Substitutions in a minibinder against a helix-turn-helix transcriptional regulator

The target, from a helix-turn-helix transcriptional regulator, has this sequence: MFNGDLVNRLLKEQKKTVGEMVAFVFGQSSHISTSYFKGRTYIDSRYLERLSEYFEVPIEDFFLSNEEYDDKKLENTNVHHISNSTVNINSSPDVLMGVINNQKAMLDQQAEQIKWLRDQVQLLTKNIVQQ

The starting design is a 94-residue minibinder: SLSREEIEREFREVRRERDFFMDYFLEAFSAVKNVSEKDKKETERKFNKFEKAFDELDRFVEESDDSKKFKKLAKKVYKEIRKSLKSLLELMSQ

Computed backbone of the complex, before any changes:
């Protein structure tokens, strides 16, 4: 699942502002707040790509739990002196499944959003008629 | 009154509606054209009131089990969503 809480952690760690990030990710002025991300478990792939680009981290990082993210930071610190092999391409089945499950969650949420929107419009129309 | 588990379940439902509305608002508001800046700012102000209402509920749920105040704050969030959605739909119909 997408871990929206990592967005706020990355802002703090990299000393970036909310306004700059939302302008980059959403391409608009900053009427969106960090409440968009807190507790969110799915995200449009367009925004996921821009989050990865903005923070300069791989897409896969956004699918780590808070604990897994903390563990990865410790490993990266320790690996710094091992010098590199370019073979650390991360195609682990777990990471790929996270991205695939996010796409499925997006499709399911879009279907539920349409139902929700229809219900909201009906409520708004009912209130107008009763006036 | 609601148990802690019932408050958390209802809060997850409010958060789910936050996600539905914010995703819709983001796409629909960005597509609005040929309307006055005054009307766009009014719709944006109502959206910001929704965000503030949700953030207040979110903070409250982290700190308290008071089910009466939870219900009051949750109702405010739903009300602000509907007000913001109505304003957005009116803006789009111009």
């Amino acid at each position: 699942m997408f871990n929206g809480d990592l967005v706020n952690r990355l802002l703090k760690e990299q000393k970036k502002t909310v306004g700059e990030m939302v302008a980059f990710v959403f391409g608009q002025s900053s009427h969106i707040s960090t409440s968009y991300f807190k507790g969110r478990t799915y995200i449009d792939s367009r925004y996921l790509e821009r989050l990865s680009e903005y923070f300069e981290v791989p897409i896969e990082d956004f699918f780590l739990s808070n604990e897994e993210y903390d563990d990865k930071k410790l490993e990266n610190t320790n690996v710094h002196h091992i010098s590199n092999s370019t073979v650390n391409i991360n195609s682990s089945p777990d990471v790929l499944m996270g991205v695939i499950n996010n796409q499925k969650a997006m499709l399911d949420q879009q279907a539920e959003q349409i139902k929700w929107l229809r219900d909201q419009v009906q409520l708004l129309t009912k209130n107008i008629v009763q006036q | 009154s609601l148990s802690r588990e019932e408050i958390e379940r209802e809060f997850r439902e409010v958060r789910r509606e936050r996600d539905f509305f914010m995703d819709y608002f983001l796409e629909a508001f960005s597509a609005v054209k040929n309307v006055s800046e005054k009307d766009k700012k009014e719709t944006e102000r109502k959206f910001n009131k929704f965000e503030k209402a949700f953030d207040e509920l979110d903070r409250f749920v982290e700190e308290s089990d008071d089910s009466k105040k939870f219900k009051k704050l949750a109702k405010k969030v739903y009300k602000e969503i509907r007000k913001s959605l109505k304003s957005l739909l009116e803006l789009m119909s111009q």

The site has two parts. One is a stretch of loops and short helices from target Phe26 to Tyr47, met by binder helices 1 and 2. The other is a helical surface from target Gln109 to Leu124, including Trp116, met by binder helices 1 and 3. All effects on binding described here are estimated from computed structures, and none has been tested by experiment. Each step starts from the best design so far and is compared with it.

The first step, F20W in helix 1, ranks far worse. The binder's Phe20 lies against target Gln109, Glu112, Gln113 and Trp116, and its backbone hydrogen bonds to Gln113. With tryptophan, the binder cannot be placed reliably. The larger ring may not fit this surface, and Phe20 stays.

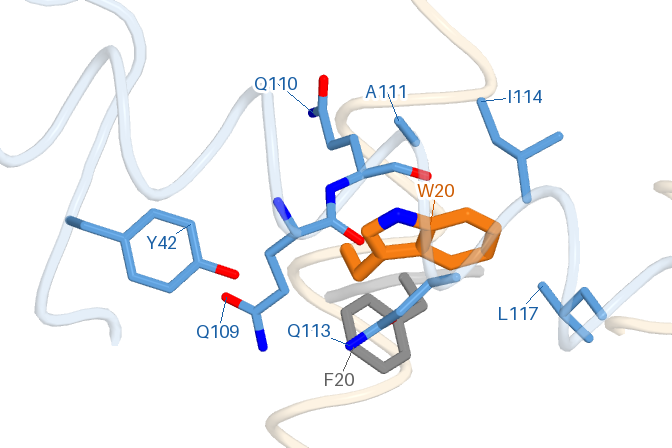
The F20W site, with the old side chain in gray, the new one in orange and target residues, including Gln109, Gln113 and Leu117, in blue. In every panel, a dashed line is a polar contact in that particular model; a bond that most other predictions lack is treated as absent in the text.

Combining E27T in helix 1 with L85K in helix 3 gives a design that ranks worse. Thr27 loses the glutamate's salt bridge to target Arg46 and hydrogen bond to Tyr47. Lys85 rests on target Trp116, whereas leucine covers Leu117, Gln120 and Leu124, and binder Glu17 loses its hold on Trp116. Either substitution could be responsible, and neither is kept.

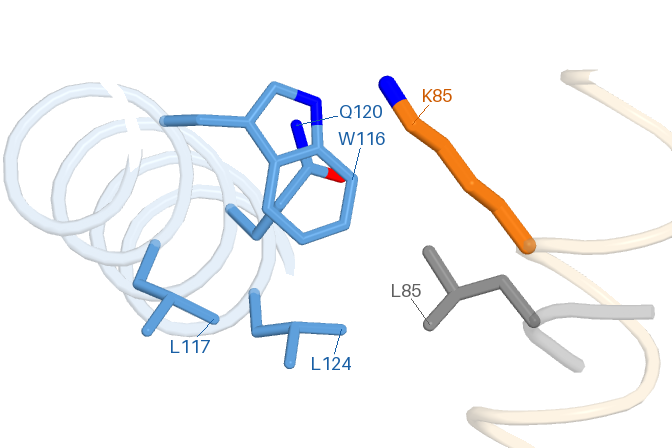
L85K beside target Trp116, Leu117, Gln120 and Leu124.

The next step, F29E in helix 1, ranks better. Phe29 packs against target His31, while the glutamate only grazes Ser30 and His31, so the contacts do not explain the gain. A polar side chain may simply suit the edge of this polar loop more than a large hydrophobic ring does. F29E is carried forward.

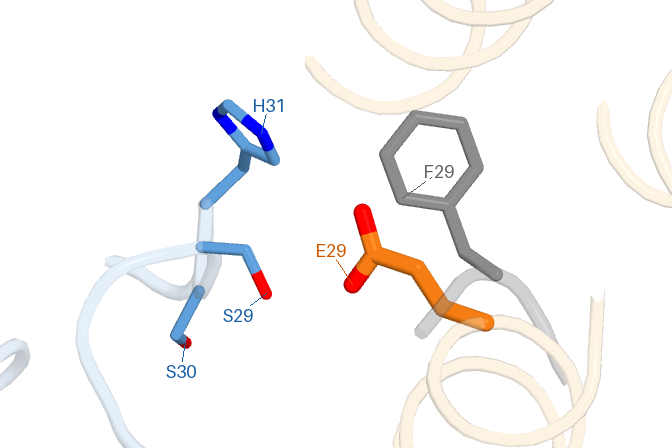
F29E next to target Ser29, Ser30 and His31.

D19E, in helix 1, ranks far worse. Asp19 forms a salt bridge with target Arg40, but the longer glutamate hydrogen bonds to Tyr42 instead. Binder Arg18 and Glu51 also lose hydrogen bonds to the target backbone. Since the charge is unchanged, reach appears to matter here, and the aspartate is retained.

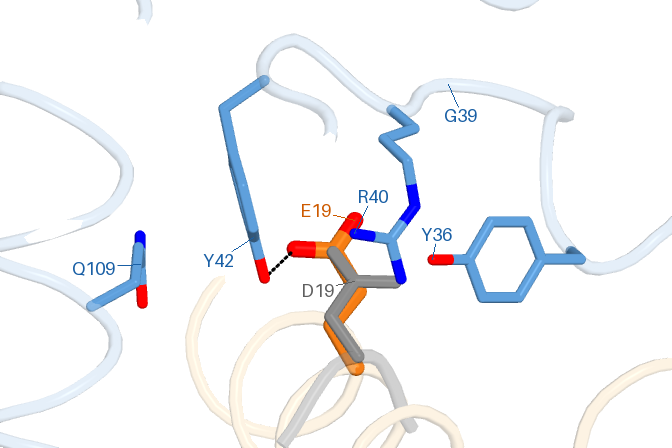
D19E among target Tyr36, Gly39, Arg40 and Tyr42.

With E17L in helix 1, the design ranks far worse. Glu17 both lies against target Trp116 and hydrogen bonds to it, and the leucine variant yields no dependable model of the complex. Leucine could cover an indole ring but cannot accept a hydrogen bond through its side chain, which suggests that the polar contact matters.

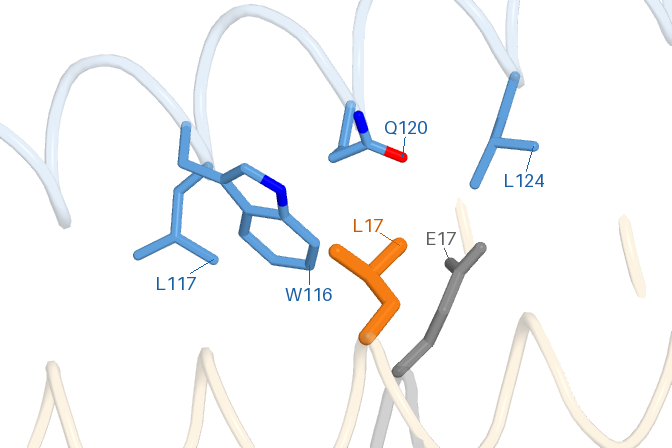
E17L with target Trp116, Leu117 and Gln120.

The helix 1 pair D19L and E29G ranks far worse. Leu19 gives up the salt bridge to target Arg40 and only brushes that region, while Gly29 has no lasting contact. Losing the charge pair is a plausible cause, consistent with D19E, although glycine may also destabilize the helix.

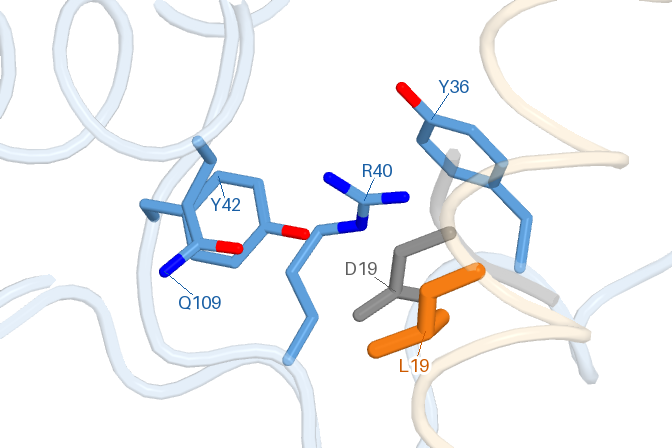
D19L near target Tyr36, Arg40 and Tyr42.

Making R18Q and F20M together in helix 1 also ranks far worse. In the best design so far, Arg18 hydrogen bonds to the backbone of target Ser35 and Lys38, while Phe20 sits on the helical part of the site. The variant has no trustworthy placement. Both parts of the interface are altered at once, so the effects cannot be separated.

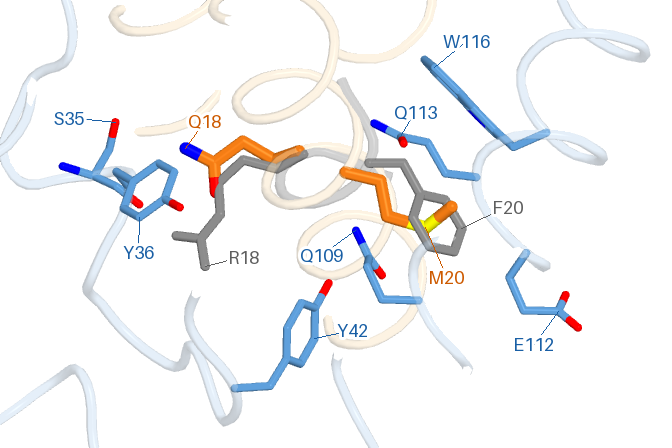
R18Q and F20M laid onto the earlier design's pose, with target Ser35, Tyr36, Gln113 and Trp116.

In helix 2, the combination of E51D and D58E ranks far worse. Asp51 hydrogen bonds to target Ser33 and Ser35 but lacks the glutamate's bond to the Ser33 backbone. Glu58 preserves the salt bridge to target Lys38, though binder Glu62 loses its own. Binder Leu26 also leaves target Ile32 and Tyr36, and new hydrogen bonds from binder Glu29 evidently do not compensate.

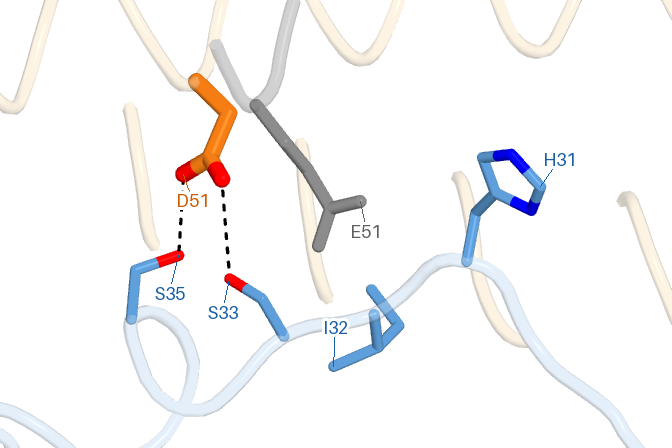
E51D alongside target His31, Ile32, Ser33 and Ser35.

Pairing D58E with F47Y, also in helix 2, ranks far worse. The binder's ring at position 47 moves from target Ile32 to His31, and binder Met22 loses Ile32 too. Glu58 again pairs with target Lys38. Uncovering the hydrophobic Ile32 may be the cost, but D58E is common to this step and the previous one and could contribute to both.

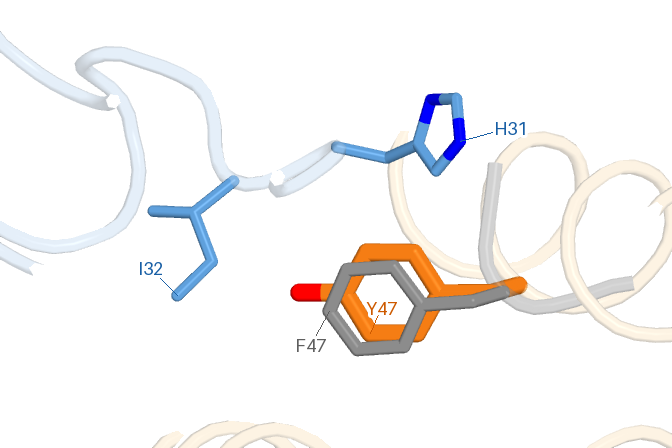
F47Y with target His31 and Ile32.

N48K with D58Y, both in helix 2, ranks better. Position 48 only skims target His31, before and after. Tyr58 trades the salt bridge with target Lys38 for packing against that lysine and a hydrogen bond to target Asp5. Binder Glu29 gains a bond to the His31 backbone, while Glu62 loses its bridge to Lys38. An aromatic ring can lie along a lysine's carbon chain, making Tyr58 the likelier contributor, though it is not tested alone. Both substitutions join F29E in the best design so far.

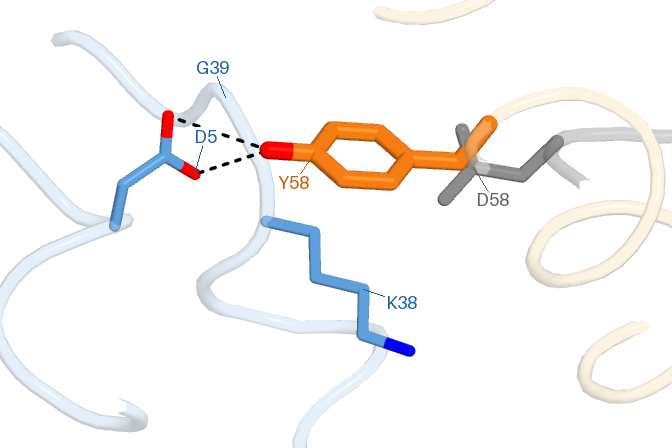
D58Y beside target Asp5, Lys38 and Gly39.

A step with F20Y in helix 1 and F47I in helix 2 ranks far worse. The binder shifts, and Tyr20 meets target Arg118 instead of the surface around Gln113 and Trp116. Ile47 hardly reaches target Ile32, which the phenylalanine covers. Taken with F20W, this suggests little tolerance at position 20, although F47I may share the blame.

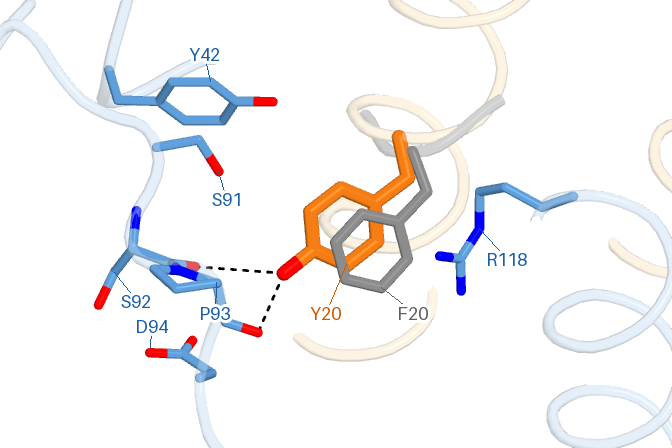
F20Y with the old binder laid onto the new pose, near target Tyr42, Pro93 and Arg118.

The design carrying Y24F in helix 1 and E51R in helix 2 ranks far worse. Phe24 keeps the tyrosine's contact with target Leu117. Arg51, however, abandons the hydrogen bonds to target Ser33 for the His31 backbone, and binder Asp23 switches from target Tyr36 to Tyr42. Replacing an acceptor with a long, positive donor at position 51 seems the more disruptive change.

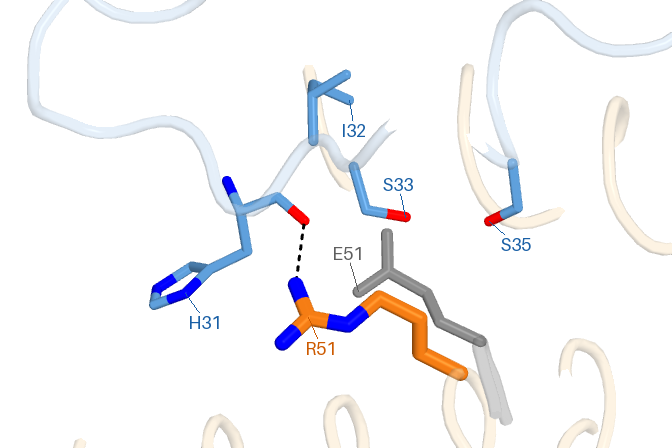
E51R next to target His31, Ile32, Ser33 and Ser35.

D19E together with E29A, both in helix 1, ranks far worse. Before the change, Asp19 pairs with target Arg40 and Glu29 hydrogen bonds to target Ser30 and His31. Afterward, the binder's position is too uncertain to assign contacts. D19E is already damaging alone, so this step says little about alanine at position 29.

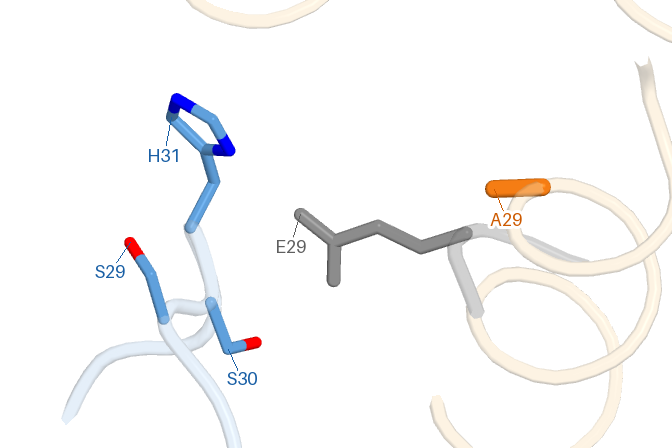
E29A laid onto the earlier design's pose, with target Ser29, Ser30 and His31.

When L26I in helix 1 accompanies Y58V in helix 2, the design ranks far worse. Ile26 still touches target Phe26 and Ile32 but exchanges target Tyr47 for Tyr36. Val58 keeps neither the bond to target Asp5 nor the packing against Lys38. Valine is probably too short, and both new residues are beta-branched, a shape that helices tend to disfavor.

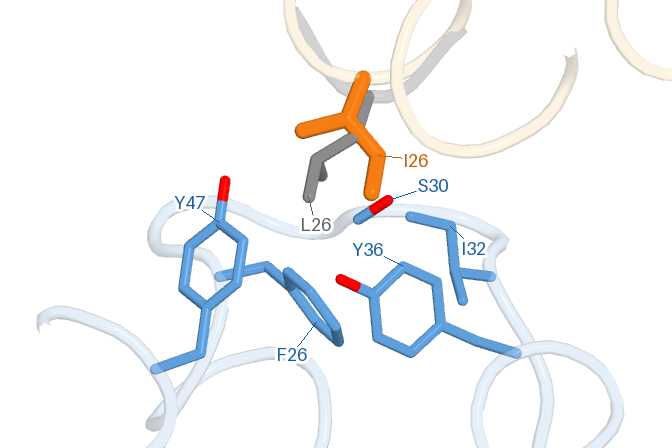
L26I among target Phe26, Ile32, Tyr36 and Tyr47.

The single substitution R82L in helix 3 ranks far worse. Arg82 makes only glancing contact with target Gln120, Leu123 and Leu124, and leucine makes none that persists. Yet the binder moves, separating its Arg16 from target Glu112 and its Glu17 from Trp116. The local contacts do not account for so large an effect.

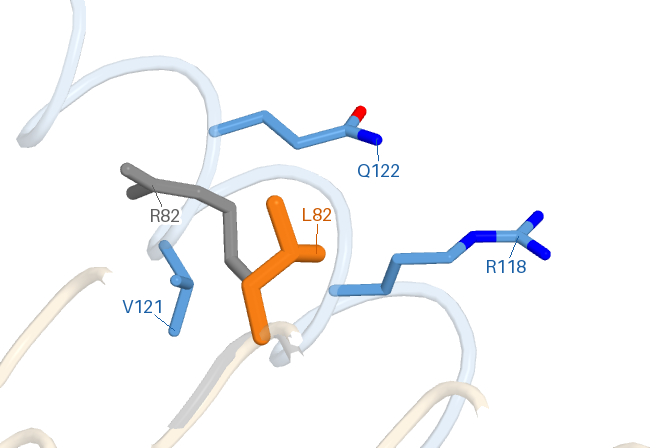
R82L with the old binder laid onto the new pose, near target Arg118, Val121 and Gln122.

Introducing R18E in helix 1 and D55N in helix 2 produces a design that ranks far worse. Arg18 hydrogen bonds to the backbone of target Ser35 and Lys38, and binder Asp55 adds a hydrogen bond to Ser35 and a salt bridge to Lys38. No reliable complex is predicted for the variant. Glutamate removes a positive charge close to target Arg40, but it cannot donate hydrogen bonds as arginine does, and neutral asparagine cannot form a salt bridge. Either loss could explain the result.

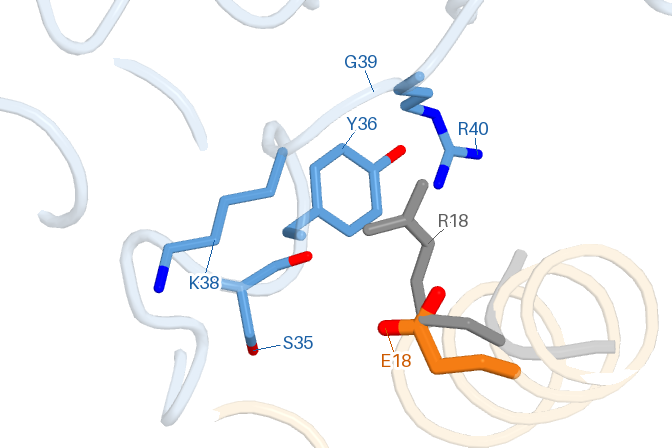
R18E among target Ser35, Tyr36, Lys38 and Arg40.

F25L in helix 1 likewise ranks far worse. Phe25 lightly touches target Ile32, and Leu25 has no stable partner on the target. The pose changes, costing binder Glu17 its bond to Trp116, Phe47 its contact with Ile32 and Glu51 its bond to the Ser33 backbone. The ring may help hold the binder's own helices in position.

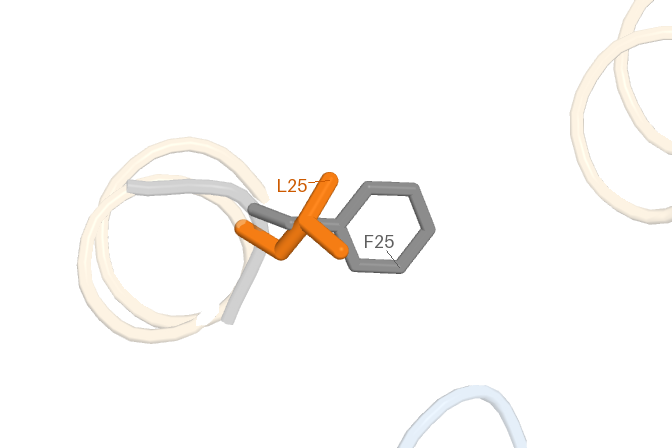
F25L with the old binder laid onto the new pose and no target residue close enough to be drawn.

With M22V in helix 1, the design ranks worse. The flexible Met22 spans target Ile32, Ser35 and Tyr36, whereas valine reaches only Tyr36. Binder Asp23 again switches from target Tyr36 to Tyr42, and Glu29 loses its bond to the His31 backbone. The shorter side chain probably underfills this space, and methionine stays.

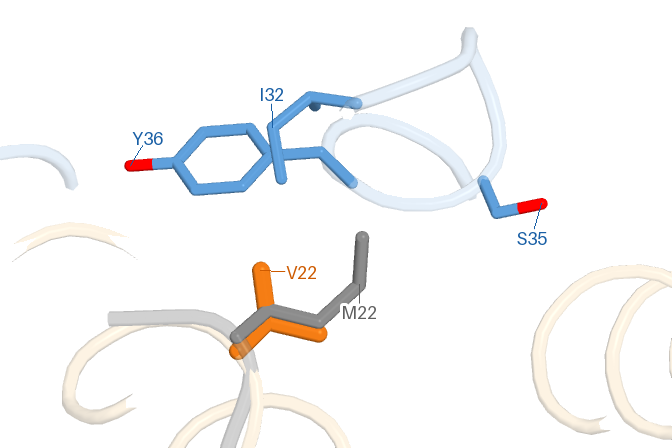
M22V beside target Ile32, Ser35 and Tyr36.

The best design overall carries F29E, N48K and D58Y. It ranks far better than the starting design, and its interface is predicted with confidence. Its sequence is: SLSREEIEREFREVRRERDFFMDYFLEAESAVKNVSEKDKKETERKFKKFEKAFDELYRFVEESDDSKKFKKLAKKVYKEIRKSLKSLLELMSQ

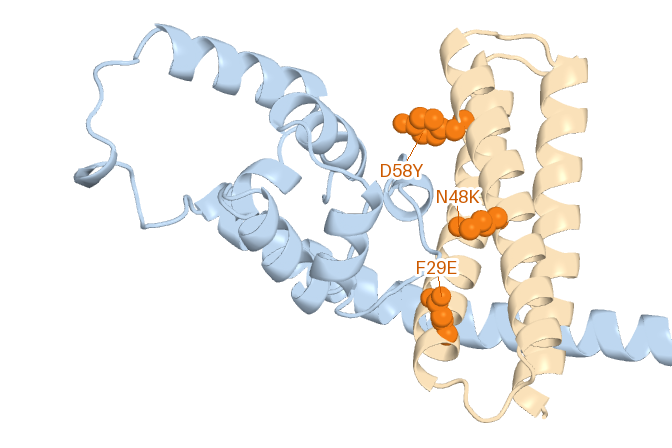
The whole final complex, with the target in pale blue, the binder in pale orange and the side chains from F29E, N48K and D58Y as orange spheres.

The predictions favor a binder whose helix 1 holds both parts of the site. Toward the target's helical surface, they favor a hydrogen bond acceptor at position 17, where glutamate meets target Trp116, and a plain phenyl ring at position 20. Toward the loops, they favor a short acid at position 19 for target Arg40 and a long, flexible hydrophobic side chain at position 22 for target Ile32 and Tyr36. Single substitutions support each of these choices. They also support keeping binder Phe25 and Arg82, which touch the target only lightly but appear to maintain the pose, and choosing glutamate over phenylalanine at position 29, beside target Ser30 and His31.

Other preferences rest on paired substitutions and are less certain. These are arginine at binder position 18 to bond to the target backbone, leucine at 26 and phenylalanine at 47 around target Ile32, acids at 51 and 55 for target Ser33, Ser35 and Lys38, tyrosine at 58 to reach target Asp5 and Lys38, and leucine at 85 against the helical surface. The changes to avoid, by these predictions, are a bulkier ring at position 20, hydrophobic replacements for the acids at 17 and 19, and a short, branched side chain at 22. Even a substitution that preserves charge, such as D19E, can be costly when it alters the side chain's reach.